The target is an anti-sigma factor from Actinospica.

Target sequence: MAELIVLADKDYLALARTSAMQVATLLDLPLPEVADLRLAVDEACTSFLVAAPGRRIEPAEVTGAKLRLCYDRYPDRLEVVVRSEAPPMWPAQYEIGWEVLRAAVGQVRADVVDGIGILTLVMPLPN

Starting minibinder: SRYTEEEIQFYREGYERALAAFGAARGRDPAEREANAYEIKREVRREFRAFRRENRRRRGLPPPR

Backbone model:
Amino acid sequence: MAELIVLADKDYLALARTSAMQVATLLDLPLPEVADLRLAVDEACTSFLVAAPGRRIEPAEVTGAKLRLCYDRYPDRLEVVVRSEAPPMWPAQYEIGWEVLRAAVGQVRADVVDGIGILTLVMPLPN
Amino acid sequence: SRYTEEEIQFYREGYERALAAFGAARGRDPAEREANAYEIKREVRREFRAFRRENRRRRGLPPPR
Repeated sequence: MAELIVLADKDYLALARTSAMQVATLLDLPLPEVADLRLAVDEACTSFLVAAPGRRIEPAEVTGAKLRLCYDRYPDRLEVVVRSEAPPMWPAQYEIGWEVLRAAVGQVRADVVDGIGILTLVMPLPN
Repeated sequence: SRYTEEEIQFYREGYERALAAFGAARGRDPAEREANAYEIKREVRREFRAFRRENRRRRGLPPPR
């Protein structure tokens, strides 16, 4: 239904949050669920921007790393997939964030495939 | 869940405060406001790790991995 690609940099998180709010509004979600999706997308994107302990993150302008958000509507759910290069120790280092995401949207799955982190959020929709 | 409800609520409340910083006109332009909010989110994670480490110590458990 929609896709957003931005540099993997904190300066672009506002666009990610705005895309989540707009998608949620397009689906006529109640305001609490709009806020939940906004929080979930922000935390999901932020998880790719946190350095490992004792390490610093190279700027995205240097690495060229991107955040890719894909929104897909199904009759009973919204799926949001966030892809980026997986930071070291991702996803294990960020488990508390995943618990908050699960409380906000329902289901969260994190995978790493060939160095790419793939975070899937599933929010139930009334049908 | 490997986290207690208290730990989850601690993190959620801190994160929500960080997101609220975008609604407060902190910083003159969007980039500055985002940078300030991002630093608050980093602090939330640091505080959470300290909170959890102390909580586990009080329970007689080893520090988190």

All structures here are predicted, and each binding outcome is computed from them rather than measured.

The first step is Y38W in helix 2 of the binder. The starting design cannot be placed reliably on the target, so the tyrosine has no assignable contacts. The variant is predicted to bind much more tightly and becomes the parent, the design on which further replacements are made. W38 rests against target K10, L13, T46, L49 and V50, and its broad indole probably covers this largely nonpolar patch better than a phenol can.

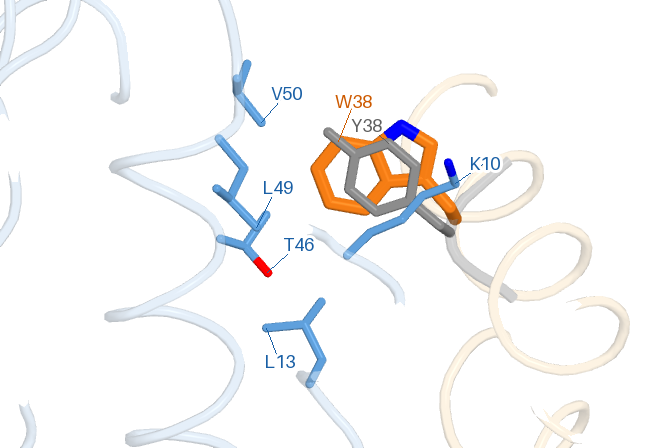
Y38W, with the old side chain in gray, the new one in orange, and target K10, L13, T46, L49 and V50 in blue. The close-ups each come from a single predicted structure, whose polar contacts are dashed; only those that persist from model to model count as bonds in the text.

Next, W38E puts an acid in place of the ring covering those five target residues. The modelled interaction gets much weaker, so tryptophan stays. E38 touches only target K10. Losing the nonpolar coverage likely outweighs the links gained elsewhere, from binder R2 to target E95 and binder Y11 to target E43.

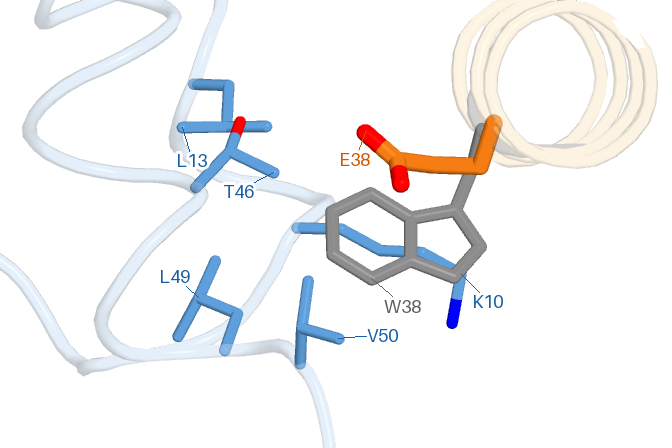
W38E beside target K10, L13, T46, L49 and V50.

G23D and F48H come together. Binder G23, in helix 1, has no lasting target contact, while F48, in helix 2, leans on target I96. The pair is favored by the calculation and carried forward. D23 forms a salt bridge with target R38, and H48 still meets I96. Among other shifts, binder R2 pairs with target E95 and binder Y11 hydrogen-bonds to target E43, while binder Y15 loses contacts with target L39 and D42. The charge pair at D23 is a plausible contributor, but neither replacement is tested alone.

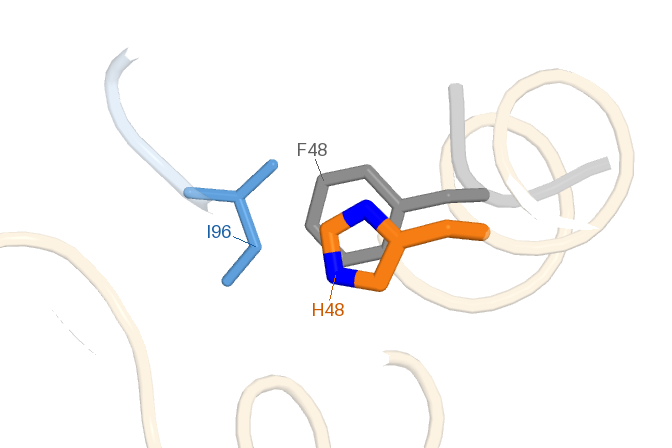
F48H next to target I96.

The next step combines F22W, at a helix 1 residue touching target A14, with E34Q, at a helix 2 acid that pairs with target R17 but also lies near the like-charged D42. This variant is expected to be a weaker binder and is dropped. W22 reaches target A14 and R17, while Q34 touches target K10 and hydrogen-bonds to R17. Giving up the salt bridge may cost more than the added packing returns, although the larger ring could also be responsible.

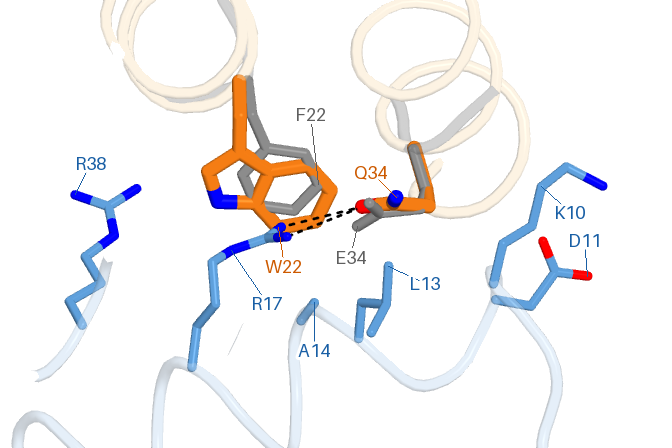
E34Q and F22W with target K10, A14, R17 and their neighbors.

S1V and L19R change the binder's N-terminal serine, which hydrogen-bonds to target E99, and a helix 1 leucine lying against target R17, R38, L39 and D42. The calculation strongly disfavors the pair, and the parent stays. No dependable binding pose emerges. An arginine pushed between two target arginines could be repelled, but that effect cannot be separated from the loss of the serine hydroxyl.

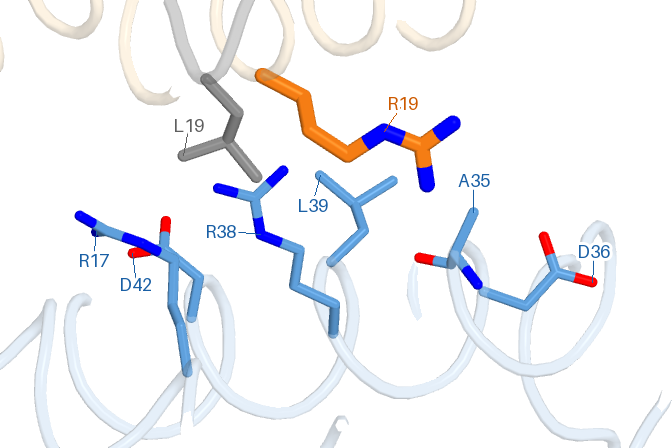
L19R, superimposed on the parent's pose, with target residues including R17, R38, L39 and D42.

W38Q returns to the tryptophan spanning target K10, L13, T46, L49 and V50. The variant is predicted to bind far more weakly and is set aside. Glutamine only grazes K10 and L13. Since it is neutral, charge alone is unlikely to explain the glutamate result. Taken with tyrosine, both suggest that the patch needs the size and nonpolar surface of an indole.

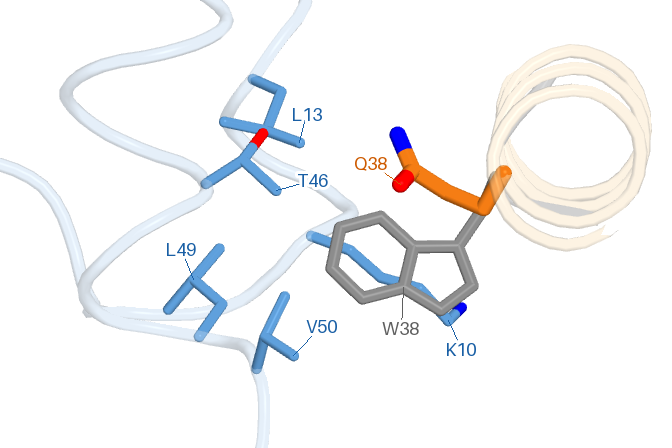
W38Q facing target K10, L13, T46, L49 and V50.

A37L enlarges a helix 2 residue that makes no persistent contact with the target. The modelled interaction gets stronger, and L37 joins the parent. The leucine merely brushes target R17, so its own contacts explain little. The benefit may come from a small change in how the binder sits: its Y11 now packs against target E43 and its Y15 regains contacts with target L39 and D42, though a few other contacts disappear.

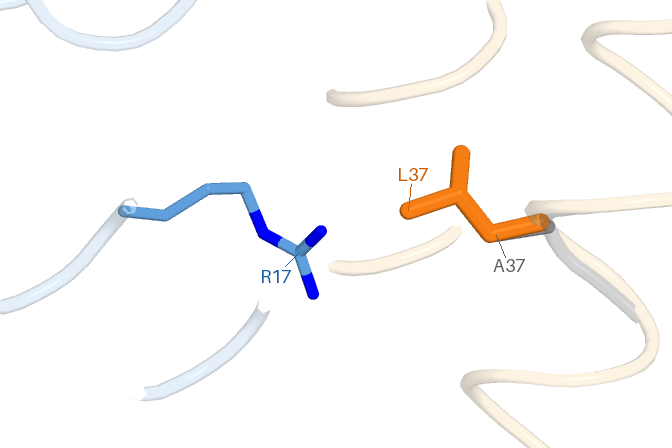
A37L near target R17.

R45K exchanges one positive side chain for another in helix 2, where the arginine lies against target V50. Predicted binding is about the same, and the parent keeps R45. The lysine has no consistent target partner, which suggests that the arginine's contact contributes little.

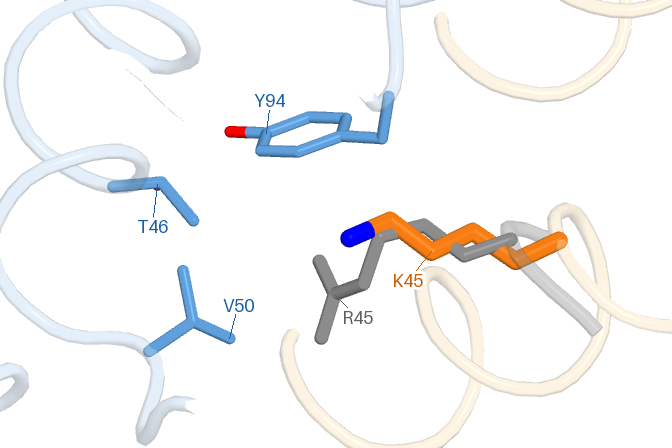
R45K with target T46, V50 and Y94.

Y11K replaces a helix 1 tyrosine that hydrogen-bonds to target E43 and packs against E43, I96 and V100. The result is expected to be a much weaker binder, so Y11 remains. Lysine still touches I96 and V100 but forms no salt bridge with E43, and binder Y15 loses its hold on target D42. A flexible chain apparently cannot stand in for a rigid ring with a well-placed hydroxyl, even when its charge looks suitable.

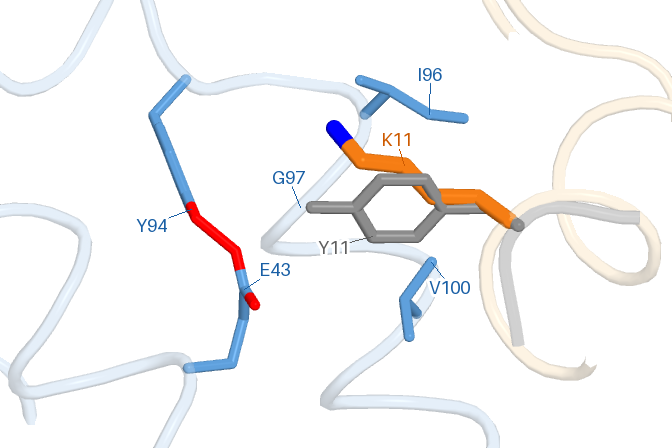
Y11K among target E43, Y94, I96, G97 and V100.

K41D reverses a charge in helix 2. The lysine forms a salt bridge with target D42 and a hydrogen bond with T46, while sitting near the target's positive R17. The replacement is heavily disfavored by the calculation and is not kept. The binder can no longer be placed with confidence. Aspartate would remove the salt bridge and bring negative charge toward target D42 and E43, a likely cause.

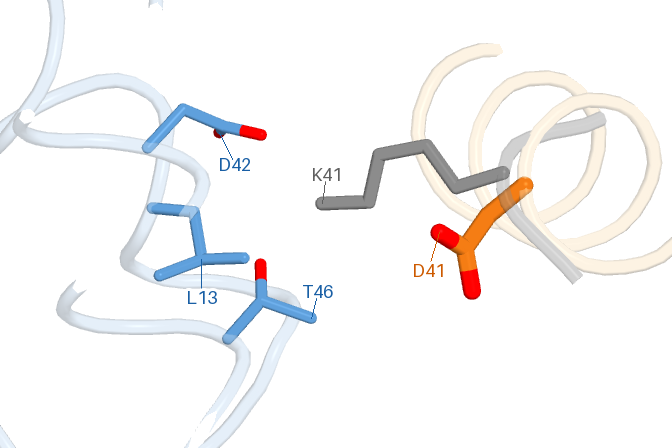
K41D, overlaid on the parent's pose, with target L13, D42 and T46.

D23E adds one methylene to the binder acid that pairs with target R38. The modelled interaction becomes much weaker, and aspartate is retained. E23 makes only marginal contact with R38. The salt bridge seems to depend on reach and geometry as well as charge.

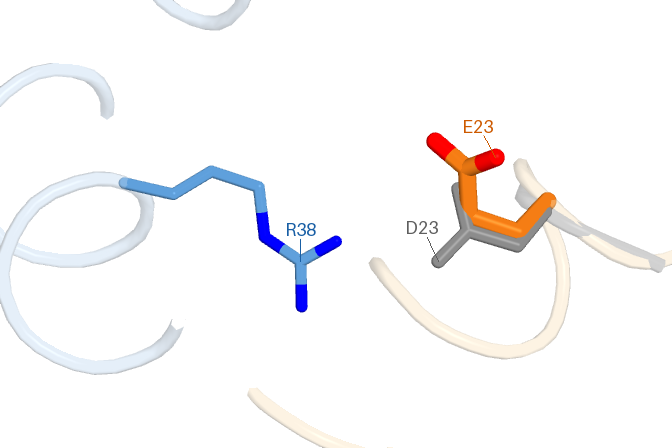
D23E opposite target R38.

Y15L and D23Y share a step. Binder Y15, in helix 1, lies across target L39, D42 and E43 and hydrogen-bonds to both acids, while binder D23 has its bridge to target R38. The variant is predicted to bind more weakly, leaving the parent unchanged. L15 touches target L39 and E43, and Y23 settles against target M21 and R38. Both positions keep packing but give up polar bonds, which may explain the decline, though their shares are unknown.

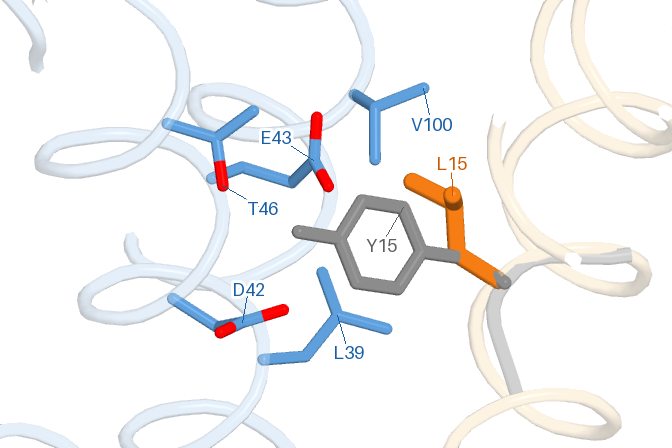
Y15L with target L39, D42, E43, T46 and V100.

L37W puts a large aromatic where binder L37 just skims target R17. This is expected to be a far weaker binder, so leucine stays. W37 does pack against target R17 and D42 and hydrogen-bonds to D42. However, binder Y3, I8 and Y11 lose contacts with target I96, V100 and E43, respectively. The bulk may shift the binder enough that a local gain disturbs the rest of the interface.

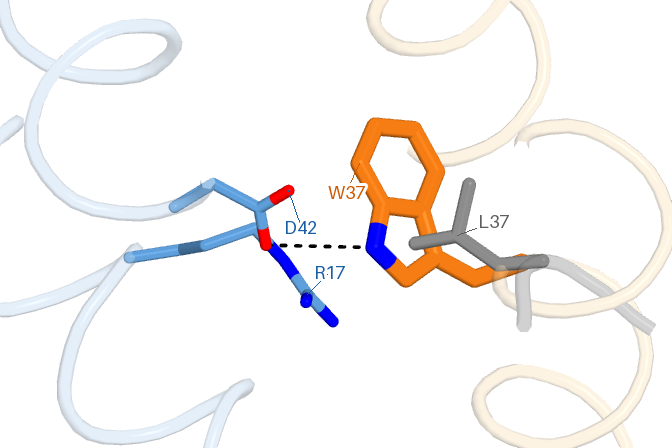
L37W beside target R17 and D42.

K41R keeps the positive charge of the lysine that bonds to target D42 and T46 near target R17. The calculation strongly disfavors it, and K41 is retained. Arginine bridges to both target D42 and E43 and keeps the T46 hydrogen bond, while binder Y3 loses its bond to the backbone of target I96. These contacts do not readily explain so large a drop. Together with K41D, the result suggests that lysine's shape matters along with its charge.

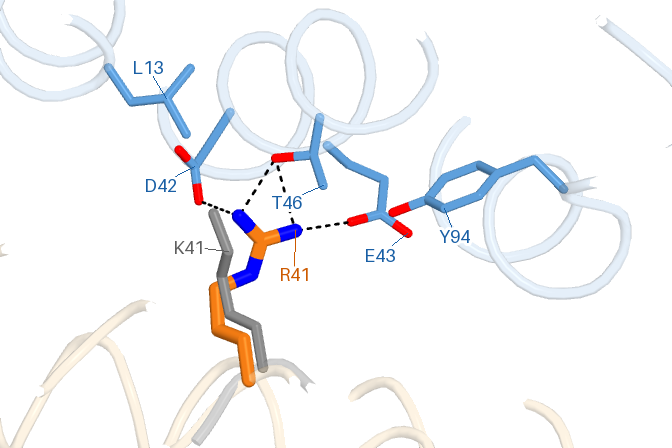
R41 replacing K41, with target L13, D42, E43, T46 and Y94.

Y15H places a smaller ring at the tyrosine contacting target L39, D42 and E43. The modelled interaction gets weaker, and the parent keeps Y15. Histidine touches the same three residues and hydrogen-bonds to both acids, but lacks the bond to the E43 backbone. As leucine lacks it too, tyrosine's reach and hydroxyl may be what suits this site.

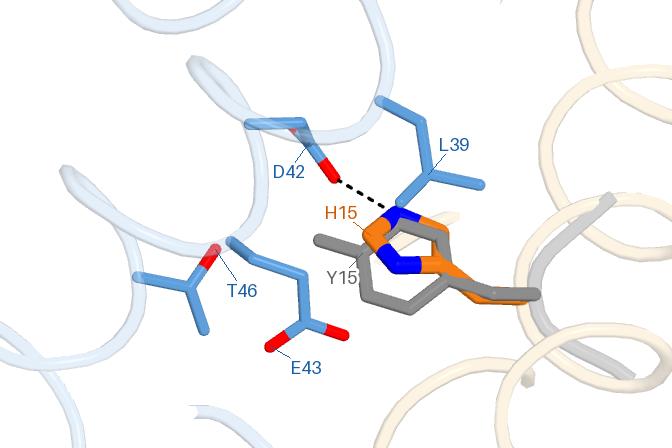
Y15H against target L39, D42, E43 and T46.

R12V and E16L make two helix 1 residues nonpolar. Binder R12 forms a salt bridge with target D36 and touches V100 and A104, whereas binder E16 sits close to the like-charged D36. The variant is predicted to bind much more weakly and is dropped. V12 reaches only target V100, and L16 meets target L39. Losing the arginine's bridge and length probably outweighs any relief from repulsion, though the two replacements are not separated.

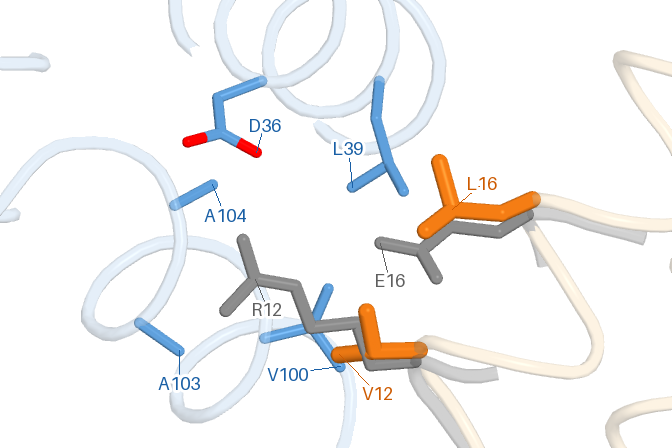
R12V and E16L with target D36, L39, V100, A103 and A104.

The best design of the series carries G23D, A37L, Y38W and F48H. It has a confidently predicted interface and is expected to be a much stronger binder than the start.

Final sequence: SRYTEEEIQFYREGYERALAAFDAARGRDPAEREANLWEIKREVRREHRAFRRENRRRRGLPPPR

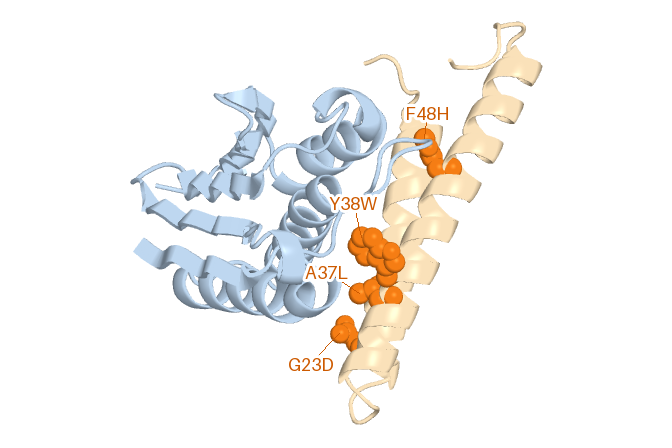
The final complex, with the target in pale blue, the binder in pale orange and the side chains that differ from the start as orange spheres.

For this target, the predictions favor aromatic anchors surrounded by closely fitted charge pairs. Binder position 38 wants tryptophan over the target patch of K10, L13, T46, L49 and V50. Positions 11 and 15 do best with tyrosines, which combine packing with hydrogen bonds to the target's D42/E43 acid pair. The preferred salt bridges join binder D23 to target R38 and binder K41 to target D42. Binder R12 and E34, paired with target D36 and R17, and the nonpolar binder L19 also look worth keeping, though that evidence comes from double replacements. Position 37 favors leucine over alanine or tryptophan, while position 45 accepts arginine or lysine.

The calculations argue against smaller or more polar residues at the aromatic anchors, a reversed charge at 41 and excess bulk at 37. They also disfavor the seemingly conservative D23E and K41R, so preserving a charge or adding local contacts is no guarantee of preserving predicted binding.